The target was thiamine-phosphate synthase.

Target sequence: MPNDPLTQLPINPITYPMLLYVILGEEWLGERRIEDVAEKLASSGVSVIQLREHKVARDIIEDARKISIAIRDCRVPLLINNRPDIASEVNADGVHIGQDDVSIHTARKILGKNKLIGVSVHSVEEALLAEKGKANYLSFGSIFPSDTKKSIVRPISILREIKRAVQIPVFAIGGITLENIGLITKEGADGICVSRDILNREDIEKRVREYIKMLM

Starting minibinder sequence: MSERLERIRDFLDNLSEMLRELRKALDELRKTNSEEAKQEARRNMRRLRFAVSLFYYAVARSRRR

Computed backbone of the complex, before any changes:
């Protein structure tokens, strides 16, 4: 233990802000244009945007391209939900996949070594497999009940177990609001994924800033 | 310990590929000064920036308030 070279590195125990990950799609969009919402998110300081839509591939591709143009001058990567083929087609920064989607190996084969792959996991076993498969990050949820989709609420204690088991970052997802975020930080999440609590607002930029203040 | 070191090496390999792609994009930008080359360099930089953040969290095992 004391002879571990990584333990001896001069990496001081620095507290960094949790990453803010926003999932964007048609669900909370209303009549706003998706590219305008994406631009506001990206210019307000979010760490990453995932495009998640339940549309045919042609429409997802069109939206991804509009978003890419709108955020081209921003420093925020765009990830595509479920479909590494679409992520490759639009030259997105990566993909986020679930347990019922293509394998990490297949996603990497399609995207290459310089793209990001995130994986939704629901147990320590899934987390360990995803890490062994060289996922860049994981998401775990749902932490809280959510009206945005039919999801299974899972004990937050599993998040702590996953964090203990893997070395790659873990994002918490599901039902997150500014009111309940403190329960997540106690469990050691590296970031949070939010959709409704940011998007279902008239002033999304203000809500993003409120999150950033809380995560600092 | 050996497992943690392997994960760090995996991250470093991924970052190395991203750096290589960024260098290629910057070389192309120098040669052409085209809008396409500028956008490709920007894509590589933003992807790398986020990956560095992920790497830092993996290594530092950051503390939260």
């Amino acid at each position: 233990m004391p002879n571990d070279p990584l333990t001896q590195l001069p990496i001081n125990p620095i507290t960094y802000p949790m990453l803010l990950y926003v999932i964007l799609g048609e669900e909370w969009l209303g009549e706003r244009r998706i590219e305008d919402v994406a631009e506001k998110l990206a210019s307000s300081g979010v760490s990453v945007i995932q495009l998640r839509e339940h549309k045919v591939a042609r429409d997802i591709i069109e939206d991804a391209r509009k978003i890419s143009i709108a955020i081209r001058d921003c420093r925020v990567p765009l990830l595509i939900n479920n479909r590494p083929d679409i992520a490759s087609e639009v030259n997105a920064d990566g993909v986020h996949i679930g347990q019922d989607d293509v394998s990490i190996h297949t996603a990497r084969k399609i995207l290459g070594k310089n793209k990001l792959i995130g994986v939704s996991v629901h147990s320590v076993e899934e987390a360990l497999l995803a890490e062994k498969g060289k996922a860049n990050y994981l998401s775990f949820g749902s932490i809280f009940p959510s009206d945005t989709k039919k999801s299974i609420v899972r004990p937050i204690s599993i998040l702590r177990e996953i964090k203990r088991a893997v070395q790659i970052p873990v994002f918490a997802i599901g039902g997150i609001t500014l009111e309940n975020i403190g329960l997540i930080t106690k469990e050691g999440a590296d970031g949070i994924c939010v959709s409704r609590d940011i998007l279902n607002r008239e002033d999304i930029e203000k809500r993003v800033r409120e999150y950033i203040k809380m995560l600092m | 310990m050996s497992e943690r070191l392997e994960r760090i090496r995996d991250f470093l390999d991924n970052l190395s590929e991203m750096l290589r792609e960024l260098r290629k994009a910057l070389d192309e930008l120098r040669k052409t000064n085209s809008e396409e080359a500028k956008q490709e360099a920007r894509r590589n930089m933003r992807r790398l920036r986020f990956a560095v953040s992920l790497f830092y969290y993996a290594v530092a095992r950051s503390r939260r308030r």

Every structure here, and every gain, loss or lack of change in binding, was computed rather than measured.

The first variant put methionine in place of the binder's Ala51 and tyrosine in place of Ser62, both in helix 2. The old residues only grazed target Leu116 and Asp190, respectively. The predicted outcome was essentially no change in affinity, so the starting sequence remained the best design so far. Met51 packed against target Leu116 and Asn136, and Tyr62 reached target Asp4 and Leu6. However, the binder shifted and its Asn14 lost its hydrogen bonds, perhaps cancelling the gains.

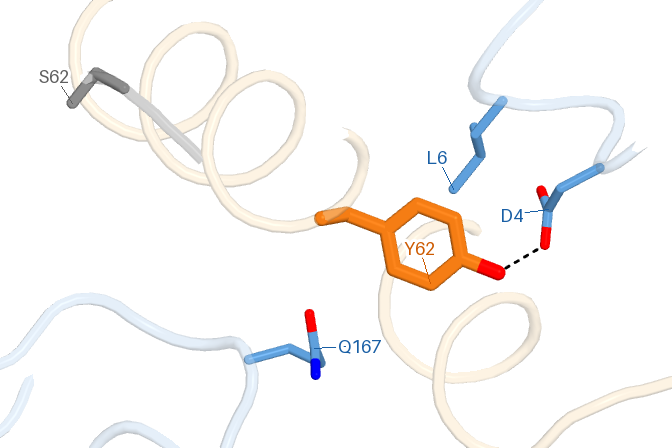
Tyrosine (orange) in place of Ser62 (gray), with target Asp4, Leu6 and Gln167 (blue) and the old binder overlaid on the new pose. The close-ups each come from a single predicted structure, whose polar contacts are dashed; a bond that most other predictions lack is treated as absent in the text.

In helix 1, serines went in place of Glu17, which lay against target Lys113, and Met18, which touched target Asn114 and Leu116. This variant was predicted to be a weaker binder than the best design so far. It could not be placed reliably on the target, possibly because serine was too short to cover the same surface.

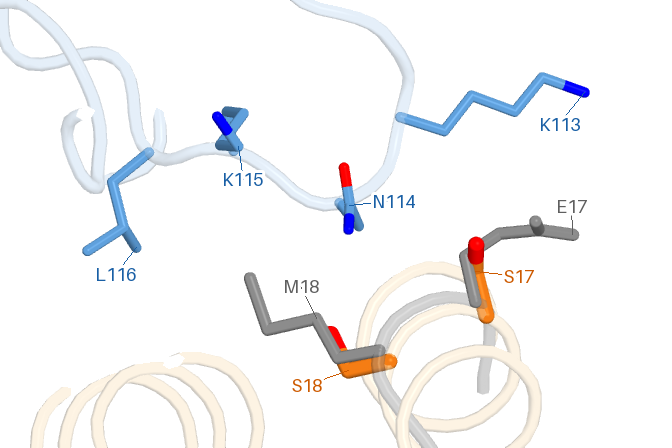
Serines in place of Glu17 and Met18, with target Lys113, Asn114 and Leu116.

Next came glutamine in place of Arg61, a helix 2 residue with no consistent target partner. In the prediction, this made an equivalent binder, and it was not kept. Gln61 formed a hydrogen bond to target Lys163, which may have done little more than replace bonds to water.

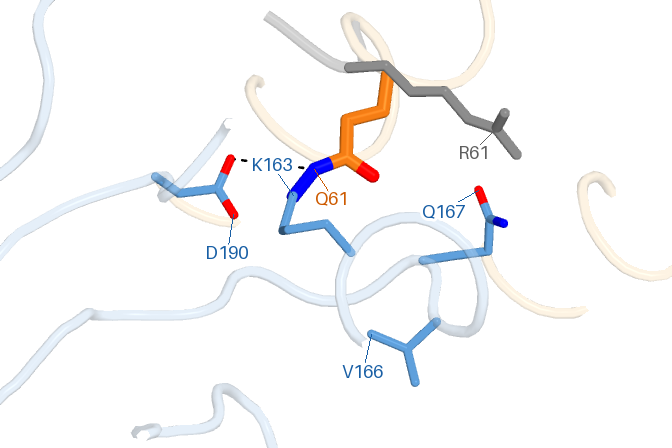
Glutamine in place of Arg61, with target Lys163, Gln167 and Asp190.

Phenylalanine was tried in place of Arg49 in helix 2, which rested against target Arg75 and hydrogen-bonded to its backbone. Against the best design so far, the computed result was worse. No dependable binding arrangement emerged, plausibly because phenylalanine's side chain could not donate that hydrogen bond.

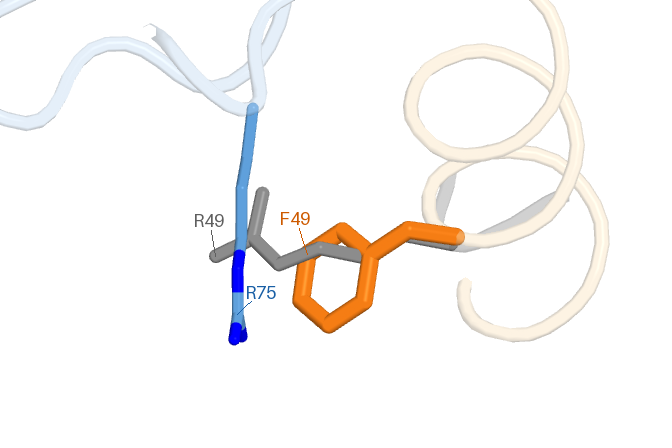
Phenylalanine in place of Arg49, with target Arg75.

Another variant had alanine in place of Met18, the partner of target Asn114 and Leu116, and serine in place of Arg43, which skimmed target Asn91 and Asp93 from helix 2. Following these replacements, the modelled complex showed impaired binding. Its geometry was uncertain, though losing methionine's nonpolar contact with the leucine was a reasonable suspect.

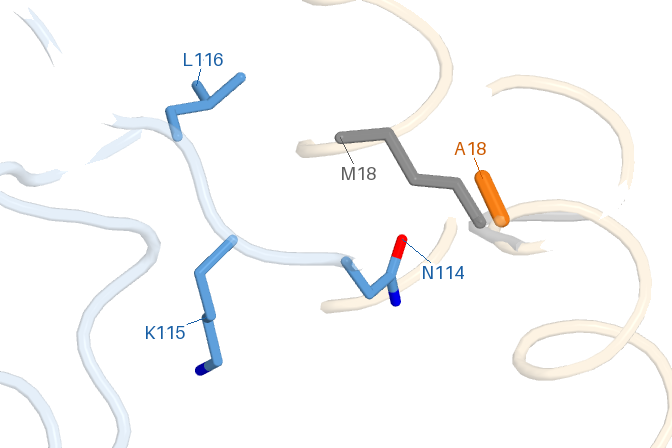
Alanine in place of Met18, with target Asn114, Lys115 and Leu116.

Asparagine in place of Met18 was then paired with glycine in place of Asn44 in helix 2. Both old residues met target Asn114, Asn44 only lightly. Predicted binding was lower, and the binder's position was unresolved. Asparagine may have suited target Leu116 poorly, and glycine may have loosened the helix. Serine, alanine and asparagine at position 18 had now all accompanied losses, though always alongside another replacement.

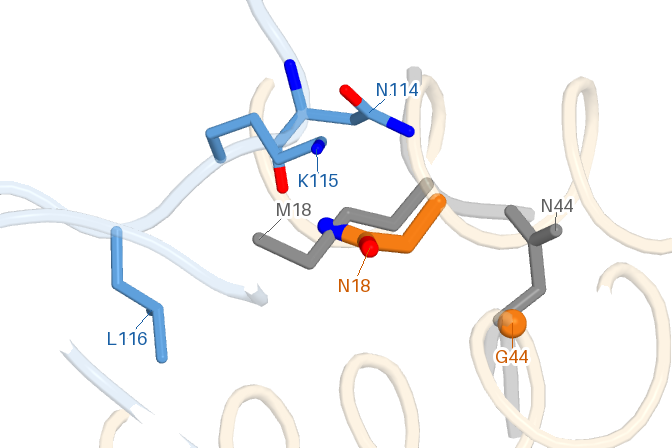
Asparagine in place of Met18 and glycine in place of Asn44, with target Asn114 and Leu116.

The next variant carried proline in place of Phe11, which contacted target Ile168 from helix 1, and glutamine in place of Leu54, which sat among target Asn136, Tyr137, Pro169 and Phe171 from helix 2. The prediction was a loss of affinity, without a trustworthy structure. Proline could have distorted its helix, while glutamine would have brought a polar amide to a largely nonpolar patch.

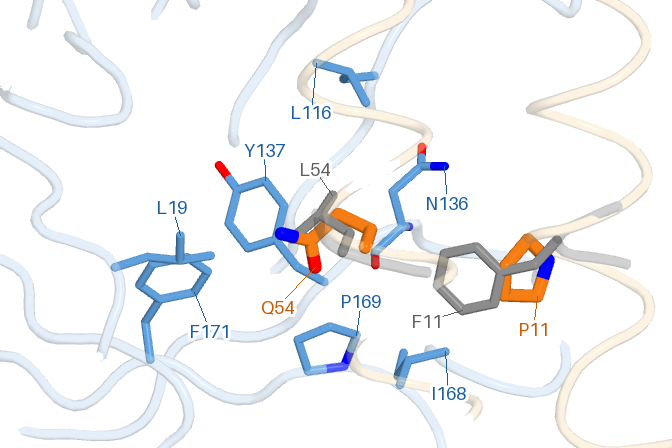
Proline in place of Phe11 and glutamine in place of Leu54, with target Tyr137, Ile168, Pro169 and Phe171.

Histidine went in place of Arg4, which leaned on target Gln167 near the start of helix 1. This variant was expected to bind more weakly than the best design so far. Its contacts could not be established, but arginine's reach or positive charge may have mattered.

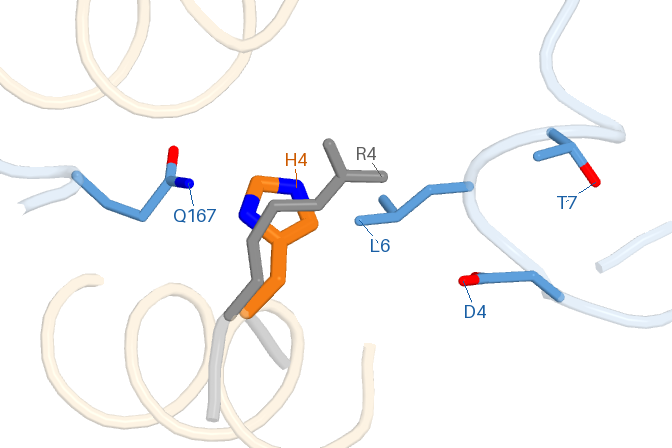
Histidine in place of Arg4, with target Asp4, Leu6, Thr7 and Gln167.

Helix 2 then received leucine in place of Arg42, which formed a salt bridge with target Asp73, and tyrosine in place of Ser62, which brushed target Asp190. Together they made a far better predicted binder, which became the best design so far. Leu42 only grazed target Arg72 and Asp73, while Tyr62 settled against target Gln167. Elsewhere, binder Phe11 gained contact with target Asn136, binder Tyr57 with target Pro169, and binder Arg61 with the backbone of target Lys163. A closer overall fit may have explained the gain, but neither replacement was tested alone, and Tyr62 had brought no net benefit alongside Met51.

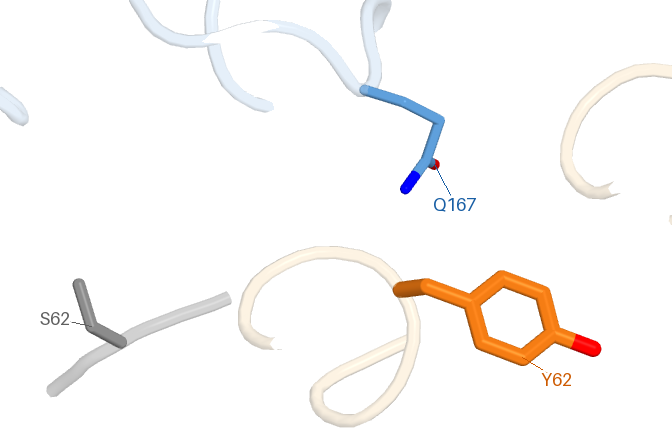
Tyrosine in place of Ser62, with target Gln167 and the old binder overlaid on the new pose.

On this new background, tyrosine went in place of Glu21, which touched target Asn114 from helix 1. Isoleucine went in place of Arg46 in helix 2, which lay along target Arg75, Val76 and Pro77 and formed a salt bridge with Asp93. The computed comparison came out about even, and neither was carried forward. Both new residues preserved the packing, and a new hydrogen bond from binder Asn44 to target Asn114 may have helped offset the missing salt bridge.

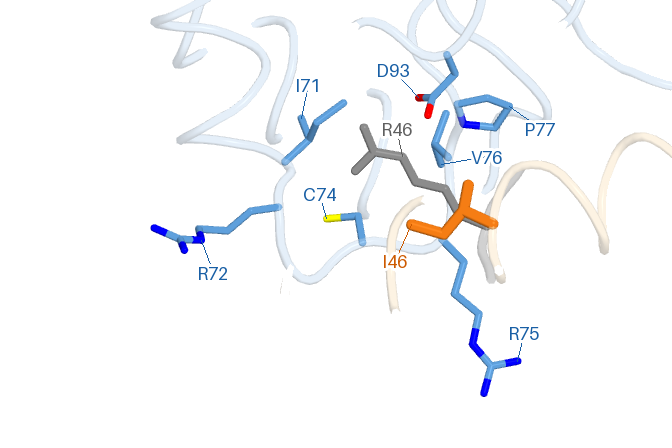
Isoleucine in place of Arg46, with target Arg75, Val76, Pro77 and Asp93.

Phenylalanine returned in place of Arg49, which still hydrogen-bonded to the backbone of target Arg75. After this replacement, the complex showed impaired binding in the prediction. The ring hardly met Arg75, and binder Arg7 and Phe11 lost their packing against target Gln167 and Ile168, respectively. Losses on both backgrounds suggested that the backbone hydrogen bond helped seat the binder.

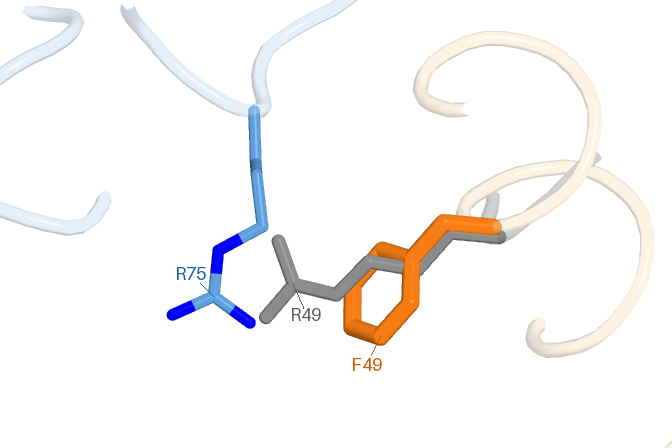
Phenylalanine in place of Arg49, beside target Arg75.

Histidine in place of Arg4, the neighbour of target Gln167, was combined with valine in place of Asn14, which hydrogen-bonded from helix 1 to target Asn136 and the Lys113 backbone. For this pair, computed binding was far lower, and no reliable placement was found. Valine's side chain could not make those bonds, which probably compounded the cost of histidine.

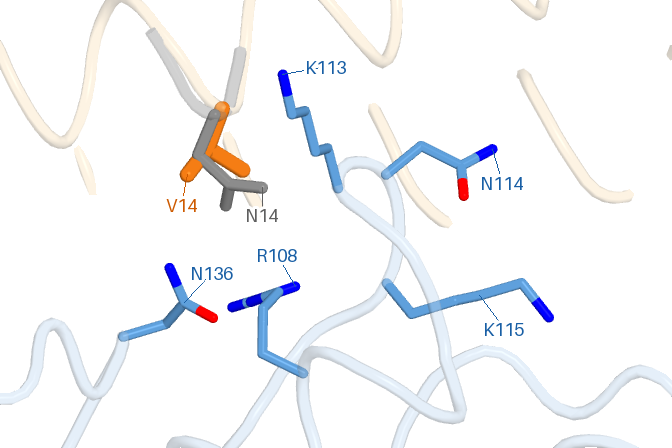
Valine in place of Asn14, with target Lys113 and Asn136.

Valine in place of Asn14 was also paired with valine in place of Ser53, a helix 2 residue at the edge of contact with target Leu19. The predicted outcome was a loss of affinity. Val53 packed against that leucine, but Val14 only brushed target Lys113 and Asn136, and binder Leu54 lost contact with the latter. The added nonpolar contact apparently could not repay the lost hydrogen bonds.

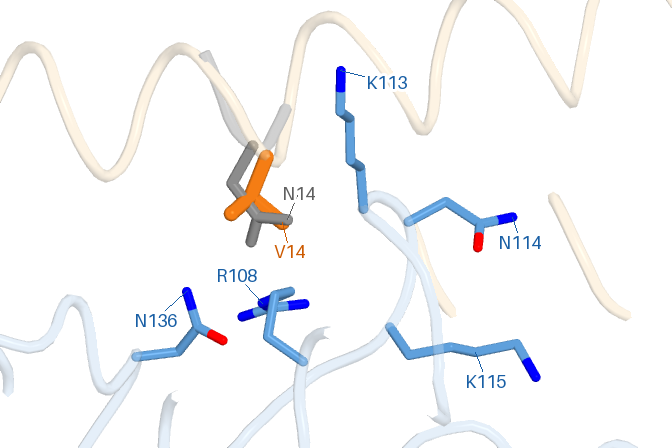
Valine in place of Asn14, with target Arg108, Lys113 and Asn136.

Asparagine was introduced in place of Tyr56, which rested against target Tyr16 from helix 2. This variant was a stronger predicted binder and became the best design so far. Asn56 touched the same tyrosine, so the contacts did not explain the gain, although an aromatic ring was evidently unnecessary here.

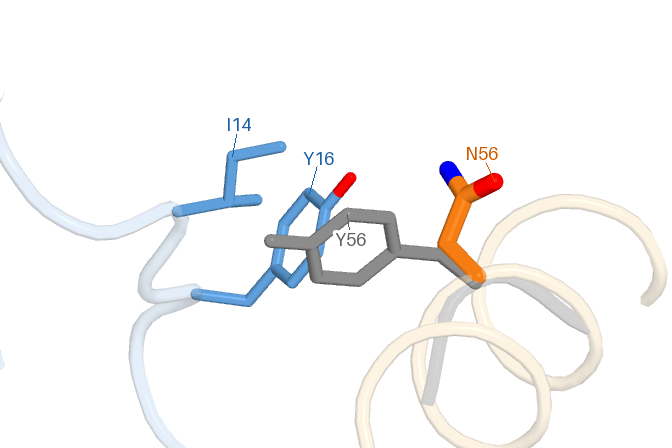
Asparagine in place of Tyr56, with target Ile14 and Tyr16.

With Asn56 retained, lysine went in place of Asp10, which met target Lys134 from helix 1, and leucine in place of Arg63, which skimmed target Ile14 from helix 2. These replacements made a poorer modelled binder. Neither new residue held a consistent contact, although binder Arg4 and Arg7 gained polar interactions. Repulsion between binder Lys10 and target Lys134 may have contributed.

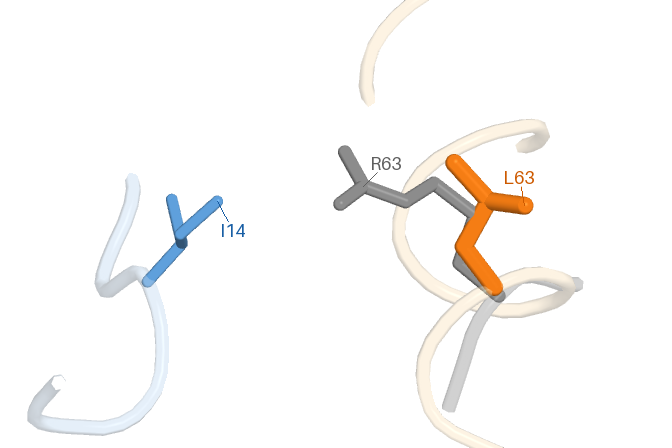
Leucine in place of Arg63, with target Ile14.

Histidine was tried in place of Arg4, by now hydrogen-bonded to target Gln167, along with serine in place of Glu17, which touched target Lys113. Compared with the best design so far, predicted binding was far worse. Both new residues kept those contacts, leaving the size of the loss unexplained locally. Binder Phe11 and Arg65 did lose packing against target Asn136 and Arg164, respectively, perhaps reflecting a subtle change in fit.

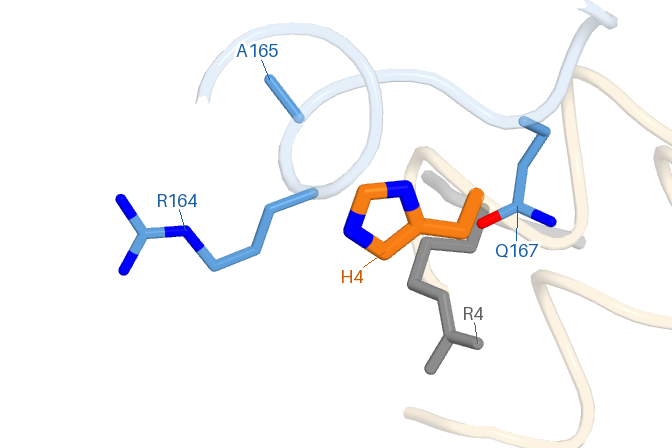
Histidine in place of Arg4, with target Arg164, Ala165 and Gln167.

The best design overall had leucine in place of Arg42, asparagine in place of Tyr56 and tyrosine in place of Ser62. Its interface was modelled with confidence, and it was predicted to bind far better than the starting design.

Final sequence: MSERLERIRDFLDNLSEMLRELRKALDELRKTNSEEAKQEALRNMRRLRFAVSLFNYAVARYRRR

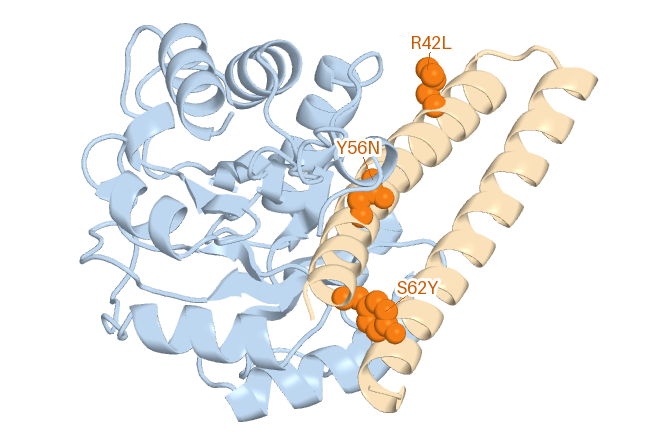
The whole final complex, with the target pale blue, the binder pale orange and the replaced side chains as orange spheres.

Against this target, the predictions favored a nonpolar centre surrounded by well-placed hydrogen bonds. Binder Phe50, Leu54 and Tyr57, supported by Phe11 and Met18, covered a target surface that included Leu19, Pro77, Leu116, Ile168 and Pro169. Around them, the preferred binder residues were arginine at 49 for the target Arg75 backbone, arginine at 4 beside target Gln167 and, on evidence from paired replacements, asparagine at 14 for target Lys113 and Asn136. Leu42 and Tyr62 were favored as a pair, and asparagine outperformed tyrosine at 56, while positions 21, 46 and 61 tolerated the changes tried.

The predictions argued against histidine at binder position 4 and phenylalanine at 49. More tentatively, since the changes came in pairs, they disfavored small or polar residues at 18, serine at 17, valine at 14, glutamine at 54, lysine at 10, and proline or glycine within the helices.